The starting design is a 119-residue nanobody modelled against the helices of a four-helix bundle protein from the Patescibacteria group.

Target: MTDKTQFKQEFKLRCFNFSISVLKISEKLRKERINWPLIDQLVRSTTSIGANVVEGGNSSSKKEFINYFQIALKSASETLYWLALLKELNEGQSRQIELLIQECSEIKKLISTIILNTKSNSKL

Starting binder: QLQLVESGGGLVQPGGSLRLSCEASGFTVSSYAMYWYRQAPGKQRELVAFIAIAGITYYADSVKGRFTISRDNAKNTVYLQMNSLRPEDTAIYYCAKYNYSDSSISAYWGKGTPVTVSS

The two are predicted to dock like this:
Amino acid sequence: MTDKTQFKQEFKLRCFNFSISVLKISEKLRKERINWPLIDQLVRSTTSIGANVVEGGNSSSKKEFINYFQIALKSASETLYWLALLKELNEGQSRQIELLIQECSEIKKLISTIILNTKSNSKL
Amino acid sequence: QLQLVESGGGLVQPGGSLRLSCEASGFTVSSYAMYWYRQAPGKQRELVAFIAIAGITYYADSVKGRFTISRDNAKNTVYLQMNSLRPEDTAIYYCAKYNYSDSSISAYWGKGTPVTVSS
């Protein structure tokens, strides 16, 4: 299996499935109205990760690709912050939210690696 | 020192079931996304399923509803439960994870376990 081609397609799927998991726990968390403004921010930042990864994959230049992935990186960092706040407010879901924090942290590391790999190599 | 060892493959009749195991050493399966791939003769290797750190799962359309990926953290093992097997499921099945560093991404593969679905 070629690592780069297969990985790119599978990374999009991973971001998509992460977004679905965040949306599912958000339904649980909406039971408490205090969570609602944080959930709105979380959903926006979470879905931005995958959306920018997809747009980066459609890029026609190295510069454009890096720009989309840098937006995805910032969105992943923001997502970690919203998850941390919701974890503190919601003891009943703390373990489930912690697992999502761990997954988002890995996605963030992968985005960072992809950016560095692209900067080190001349080809997309 | 990092190693993935698949087992549980074999010959089975259509409609039968198999459970594949992927025993890991040199890393903890709960700390990484873990993948099952398969490669049929003359075809490219294809993704079958993955399980992410949070337990998020994905299944290829061709196996949805028939296959289930899971892990047992105490045994450091990932499973693929394959039900309602079809001749089209005949392939070598591989367990994998991705390694990454500051600037590089690569796959780490097991040796594979053959599955044959035939009358």
């Amino acid at each position: 299996m070629t690592d780069k081609t297969q990985f790119k397609q599978e990374f999009k799927l991973r971001c998509f499935n992460f977004s679905i998991s965040v949306l599912k726990i958000s339904e649980k968390l909406r039971k408490e109205r205090i969570n609602w403004p944080l959930i709105d921010q979380l959903v926006r930042s979470t879905t931005s990760i995958g959306a920018n990864v997809v747009e980066g994959g459609n890029s026609s230049s190295k510069k454009e690709f890096i720009n989309y992935f840098q937006i995805a990186l910032k969105s992943a960092s923001e997502t970690l912050y919203w998850l941390a706040l919701l974890k503190e407010l919601n003891e009943g879901q703390s373990r489930q939210i912690e697992l999502l924090i761990q997954e988002c942290s890995e996605i963030k590391k992968l985005i960072s690696t992809i950016i560095l790999n692209t900067k080190s190599n001349s080809k997309l | 020192q990092l190693q993935l060892v698949e087992s549980g493959g074999g010959l089975v009749q259509p409609g039968g079931s198999l459970r594949l195991s992927c025993e890991a050493s040199g890393f903890t399966v709960s700390s990484y996304a873990m993948y099952w791939y398969r490669q049929a003769p003359g075809k490219q290797r294809e993704l079958v399923a993955f399980i992410a750190i949070a337990g998020i799962t994905y299944y290829a359309d061709s196996v949805k509803g028939r296959f289930t990926i899971s892990r047992d953290n105490a045994k450091n093992t990932v499973y693929l439960q394959m039900n309602s097997l079809r001749p089209e499921d005949t392939a070598i099945y591989y367990c994998a994870k991705y390694n990454y560093s500051d600037s590089s991404i690569s796959a780490y593969w097991g040796k594979g376990t053959p599955v044959t679905v035939s009358s």

All structures and binding effects described here are computed, not measured. Residues are numbered sequentially along each chain, not by an antibody scheme.

In the binder's CDR3, Y98, Y100 and I105 cover a surface that includes target F7, L110 and I114. CDR2 lies against target residues including L13, R14, F18 and L99. Target E10 takes hydrogen bonds from binder Y98 and framework Y37. Each variant is compared with the baseline, the best design up to that point.

## Variant 1: Y35→D

With Y35→D, predicted affinity falls. The CDR1 tyrosine only grazes target E10 and R14, yet the aspartate variant cannot be placed reliably. The ring may matter more than its light contacts suggest.

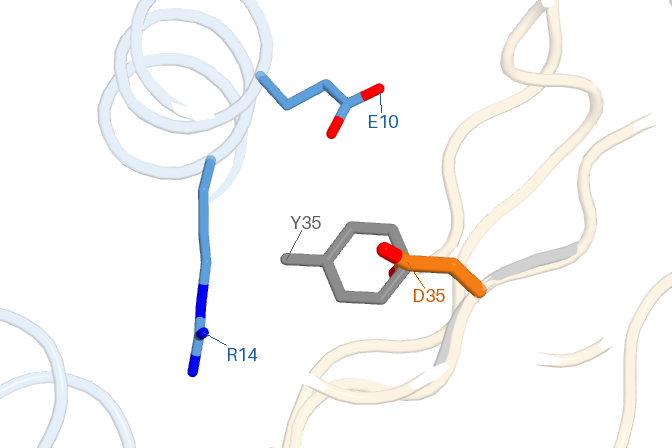
Y35→D overlaid on the baseline pose, with the old side chain gray, the new one orange, and target E10 and R14 blue. Dashes in these pictures mark polar contacts in a single prediction; some don't hold up in repeat predictions, and the text doesn't count them.

## Variant 2: A54→W

The computed effect of A54→W is reduced target engagement. This CDR2 alanine rests against target L99, and tryptophan leaves the binding geometry uncertain, perhaps because its rings need more room.

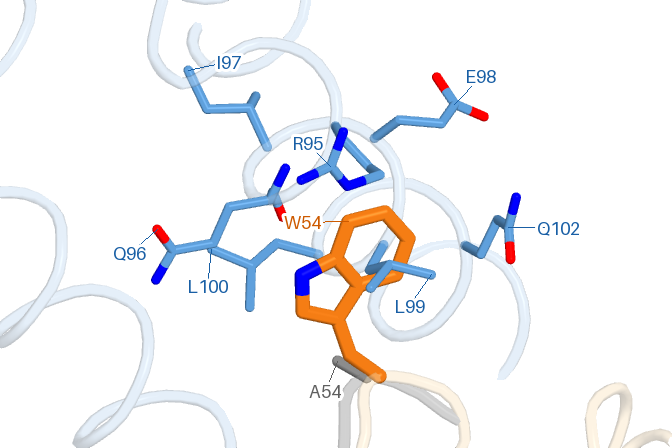
A54→W on the baseline pose, beside target R95 through L100 and Q102.

## Variant 3: I105→H

After I105→H, the modelled interface is less stable. The CDR3 isoleucine sits against target F7, T113 and I114, a largely nonpolar patch. Histidine gives no dependable pose and may fit it poorly in shape or polarity.

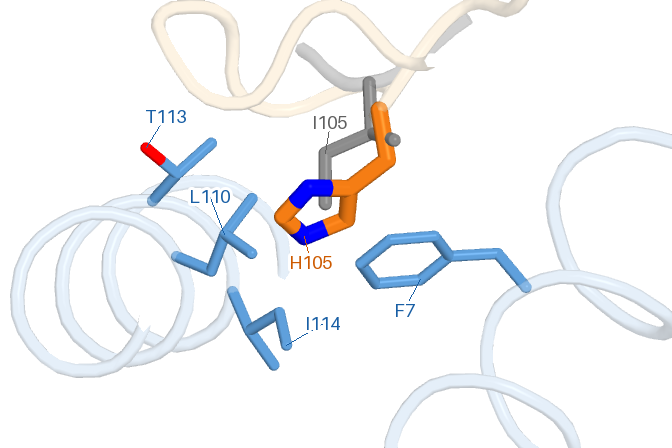
I105→H on the baseline pose, with target F7, L110, T113 and I114.

## Variant 4: A33→H

If A33→H is applied, binding is expected to go down. The CDR1 alanine lies just within reach of target R14 and E106. Histidine may crowd that space, although no reliable complex shows this.

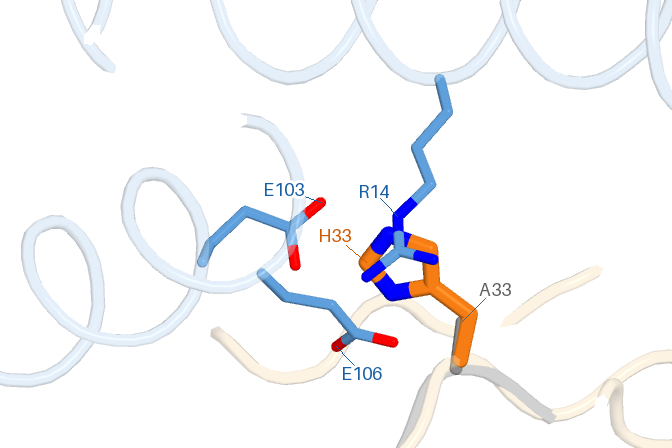
A33→H on the baseline pose, near target R14, E103 and E106.

## Variant 5: Y98→L

For Y98→L, the prediction is worse binding. The CDR3 tyrosine contacts target F7 and hydrogen-bonds to E10. Leucine has neither ring nor hydroxyl, which may be why its complex is poorly defined.

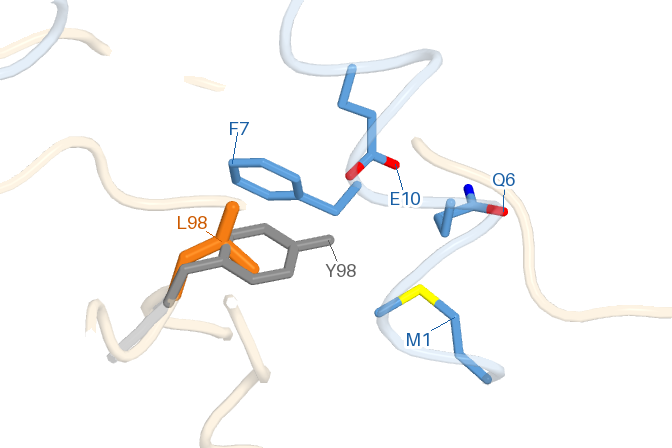
Y98→L on the baseline pose, with target M1, Q6, F7 and E10.

## Variant 6: S101→R

The binder bearing S101→R is predicted to underperform the baseline. This CDR3 serine bonds to target T113 through its backbone, which arginine could also do. The contacts do not explain why the variant lacks a clear pose.

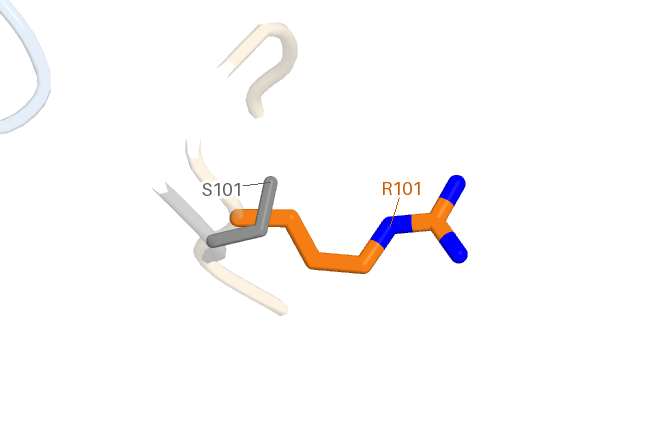
S101→R on the baseline pose, with no target residue close enough to draw.

## Variant 7: Y100→R

With Y100→R, computed affinity drops. The CDR3 tyrosine lies across target E106, K109 and L110, while the arginine variant has no trustworthy placement. A ring probably covers this mixed surface better than a flexible, charged chain.

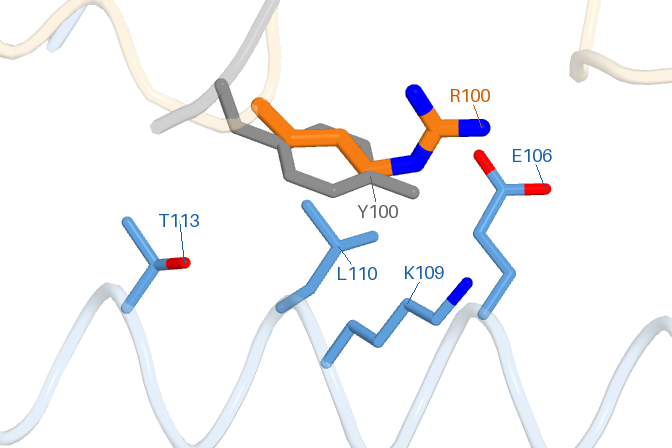
Y100→R on the baseline pose, with target E106, K109, L110 and T113.

## Variant 8: Y98→F

Y98→F reduces predicted engagement. Phenylalanine keeps the ring that meets target F7 but lacks the hydroxyl, and the pose becomes uncertain. Together with the leucine result, this suggests that the polar link to target E10 matters.

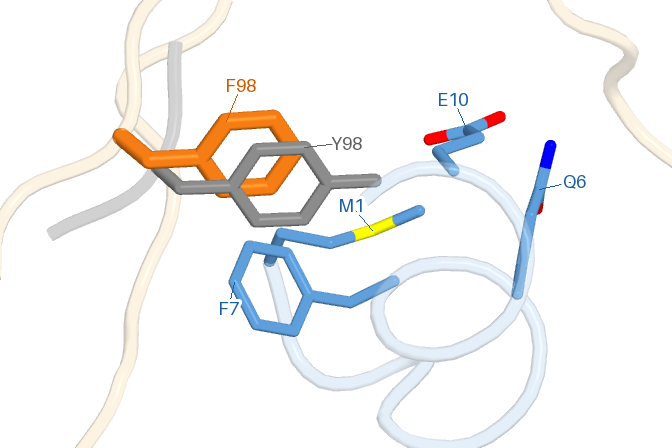
Y98→F beside target M1, Q6, F7 and E10.

## Variant 9: I105→W

The interface after I105→W is predicted to be less stable. No convincing arrangement replaces the isoleucine's packing against target F7, T113 and I114. Since histidine also loses, the patch seems to prefer a compact aliphatic group to a ring.

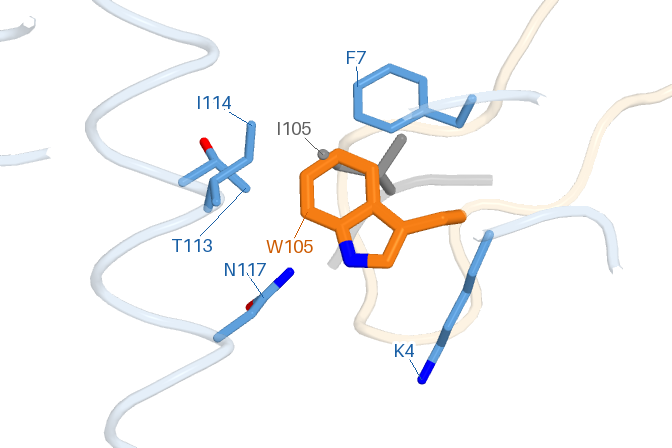
I105→W among target K4, F7, T113, I114 and N117.

## Variant 10: D102→R

If D102→R is applied, binding is expected to go up. The CDR3 aspartate only brushes target S112, T113 and L116, whereas arginine settles against L116. Binder Y100 meanwhile loses its packing with target E106. Longer reach may help, as may removing a negative charge from a loop that binds near several acidic residues. This variant becomes the baseline.

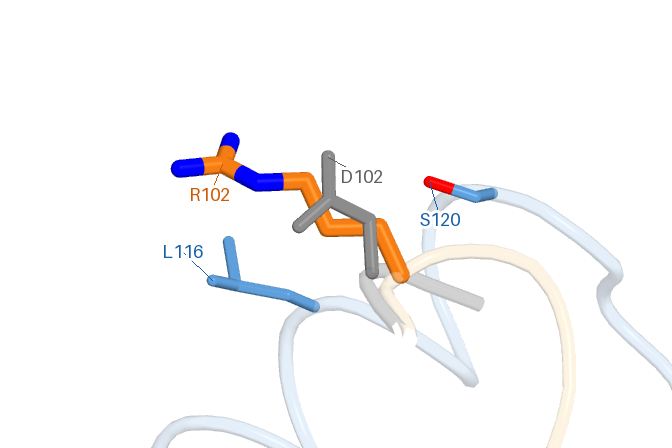
D102→R near target L116 and S120, with the previous binder overlaid on the new pose.

## Variant 11: A52→D

For A52→D, the prediction is far worse binding. The CDR2 alanine lightly touches target R14 and E103, and the variant finds no reliable pose. A carboxylate here may be crowded or repelled by E103.

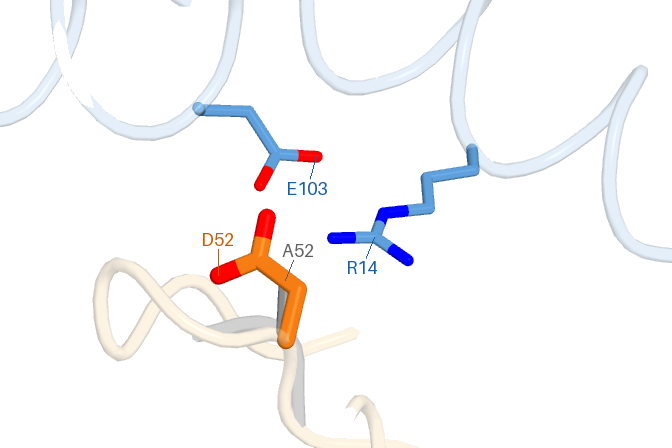
A52→D on the baseline pose, near target R14 and E103.

## Variant 12: Y98→F

The binder bearing Y98→F, now alongside R102, is predicted to fall far below the baseline. Again the hydroxyl that bonds to target E10 is gone and the complex is ill defined, so R102 apparently cannot compensate.

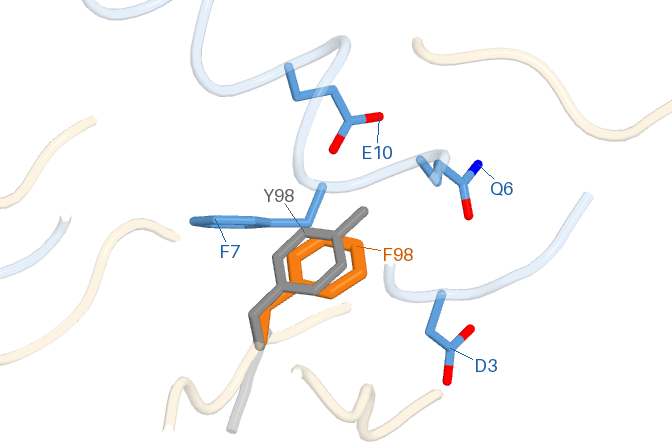
Y98→F on the baseline pose, with target D3, Q6, F7 and E10.

## Variant 13: Y35→K

With Y35→K, predicted affinity falls sharply. The tyrosine makes only marginal contact with target E10. Lysine could in principle pair with that glutamate, but no credible pose emerges, so opposite charge alone seems insufficient.

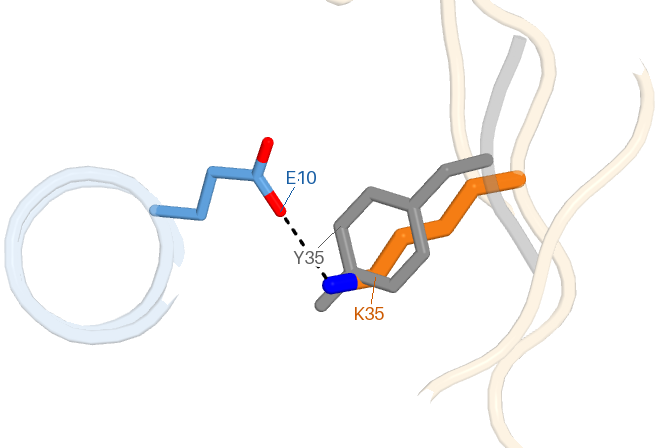
Y35→K beside target E10.

## Variant 14: S106→I

S106→I leaves computed engagement comparable to the baseline. The CDR3 serine skims target D3, and isoleucine makes no lasting contact. Binder Y100 regains target E106, while R102 loses target L116 and A107 loses its backbone bond to target D3. These shifts may offset each other, and the edit is not kept.

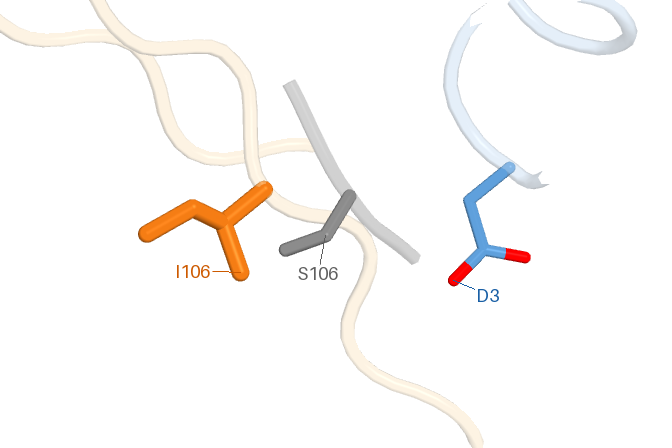
S106→I beside target D3.

## Variant 15: Y35→H

After Y35→H, the modelled interface is far less stable. Histidine keeps a ring at this position near target E10, but the binder's placement is unresolved. With aspartate and lysine also losing, tyrosine's combination of length, ring and hydroxyl appears hard to replace.

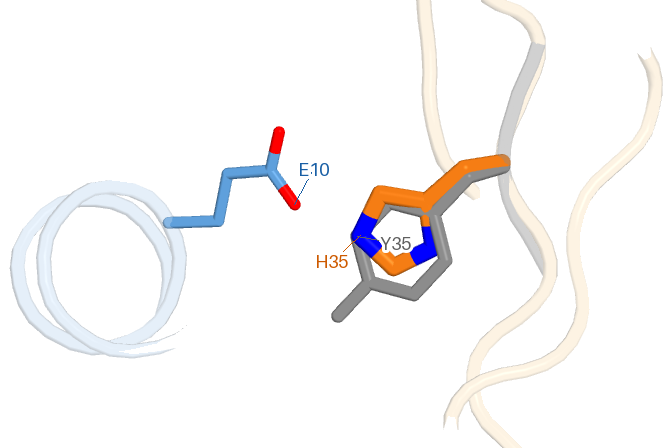
Y35→H on the baseline pose, beside target E10.

## Variant 16: S103→G

If S103→G is applied, binding is expected to rise. In the baseline this CDR3 serine scarcely reaches target N117, while glycine forms a backbone hydrogen bond to it. Binder Y100 regains its packing with target E106, and R102 leaves target L116. Glycine's backbone freedom may let the loop settle more comfortably. The edit joins R102 in the baseline.

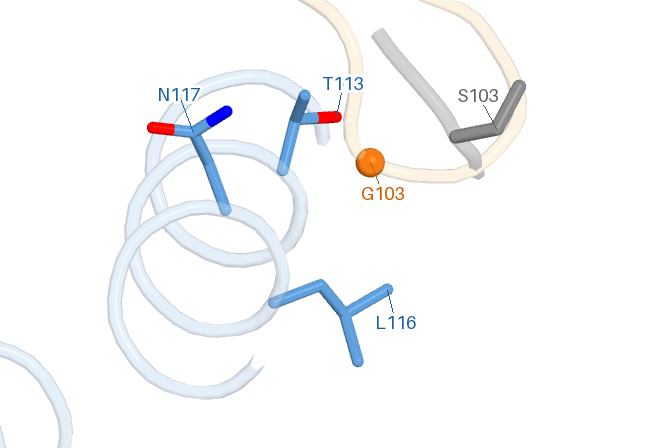
S103→G near target T113, L116 and N117, with the previous binder overlaid on the new pose.

## Variant 17: Y98→R

For Y98→R, the prediction is far better binding. Arginine retains the contact with target F7, lies along E10, and forms salt bridges with both D3 and E10. It probably suits the site because its long stem supplies packing while its charged tip engages the acids, as leucine and phenylalanine cannot.

Elsewhere, binder A33 now meets target R14, and Y35 gains packing and a hydrogen bond with target E10. Binder Y37 and L47 stop packing against E10, and G103 loses its bond to target N117. The edit is carried forward.

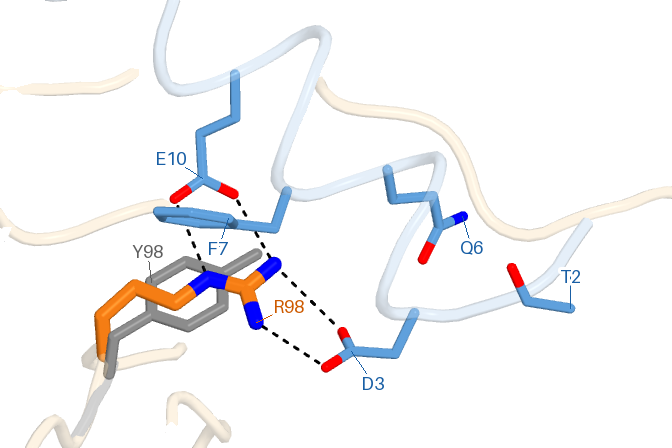
Y98→R among target T2, D3, Q6, F7 and E10.

## Variant 18: R98→F

The binder bearing R98→F is predicted to underperform the baseline by a wide margin. Phenylalanine cannot form the salt bridges to target D3 and E10, and no dependable complex results. Nonpolar packing alone again appears inadequate here, and R98 stays.

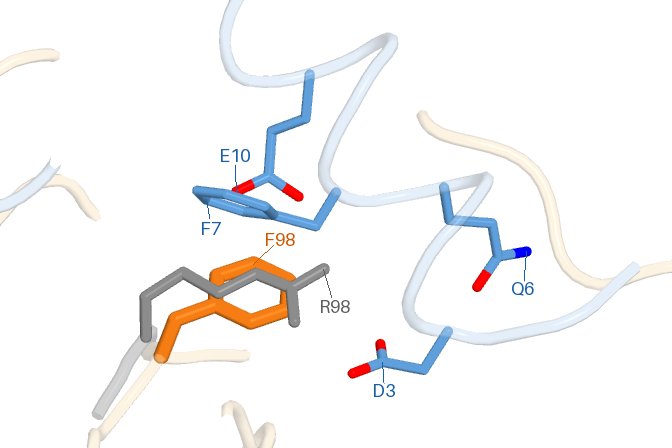
R98→F on the baseline pose, with target D3, Q6, F7 and E10.

## The final design and what the target favors

The best design is variant 17, carrying Y98→R/D102→R/S103→G. It has a confidently modelled interface and is predicted to bind far better than the start.

Final binder: QLQLVESGGGLVQPGGSLRLSCEASGFTVSSYAMYWYRQAPGKQRELVAFIAIAGITYYADSVKGRFTISRDNAKNTVYLQMNSLRPEDTAIYYCAKRNYSRGSISAYWGKGTPVTVSS

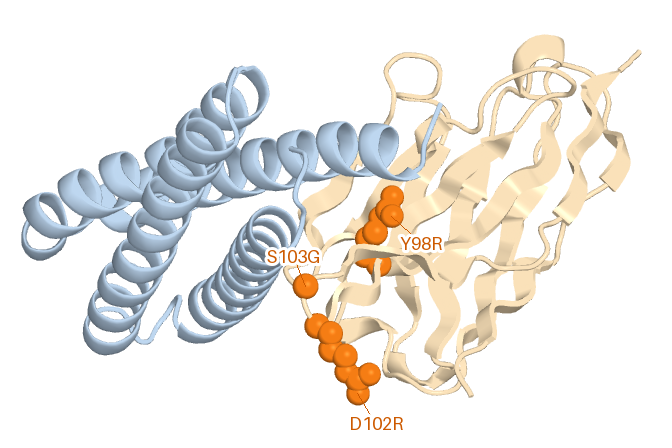
The final complex, with the target pale blue, the binder pale orange, and side chains that differ from the start as orange spheres.

The predictions favor a binder that satisfies the target's acidic D3 and E10. Arginine at binder position 98 pairs with both, while tyrosines at 35 and 37 hydrogen-bond to E10. The packing surfaces favor isoleucine at 105 against target F7, T113 and I114, and tyrosine at 100 across target E106, K109 and L110. In CDR2, F50, I53, I56 and Y58 add further packing, though no variant tests them.

Arginine at binder position 102 and glycine at 103 each improve predicted binding, but neither keeps a steady contact in the final complex, so their benefit may be indirect. The predictions argue against enlarging the binder's alanines at 33, 52 and 54, replacing Y35, or placing a purely nonpolar side chain at 98, arginine at 100 or 101, or an aromatic ring at 105.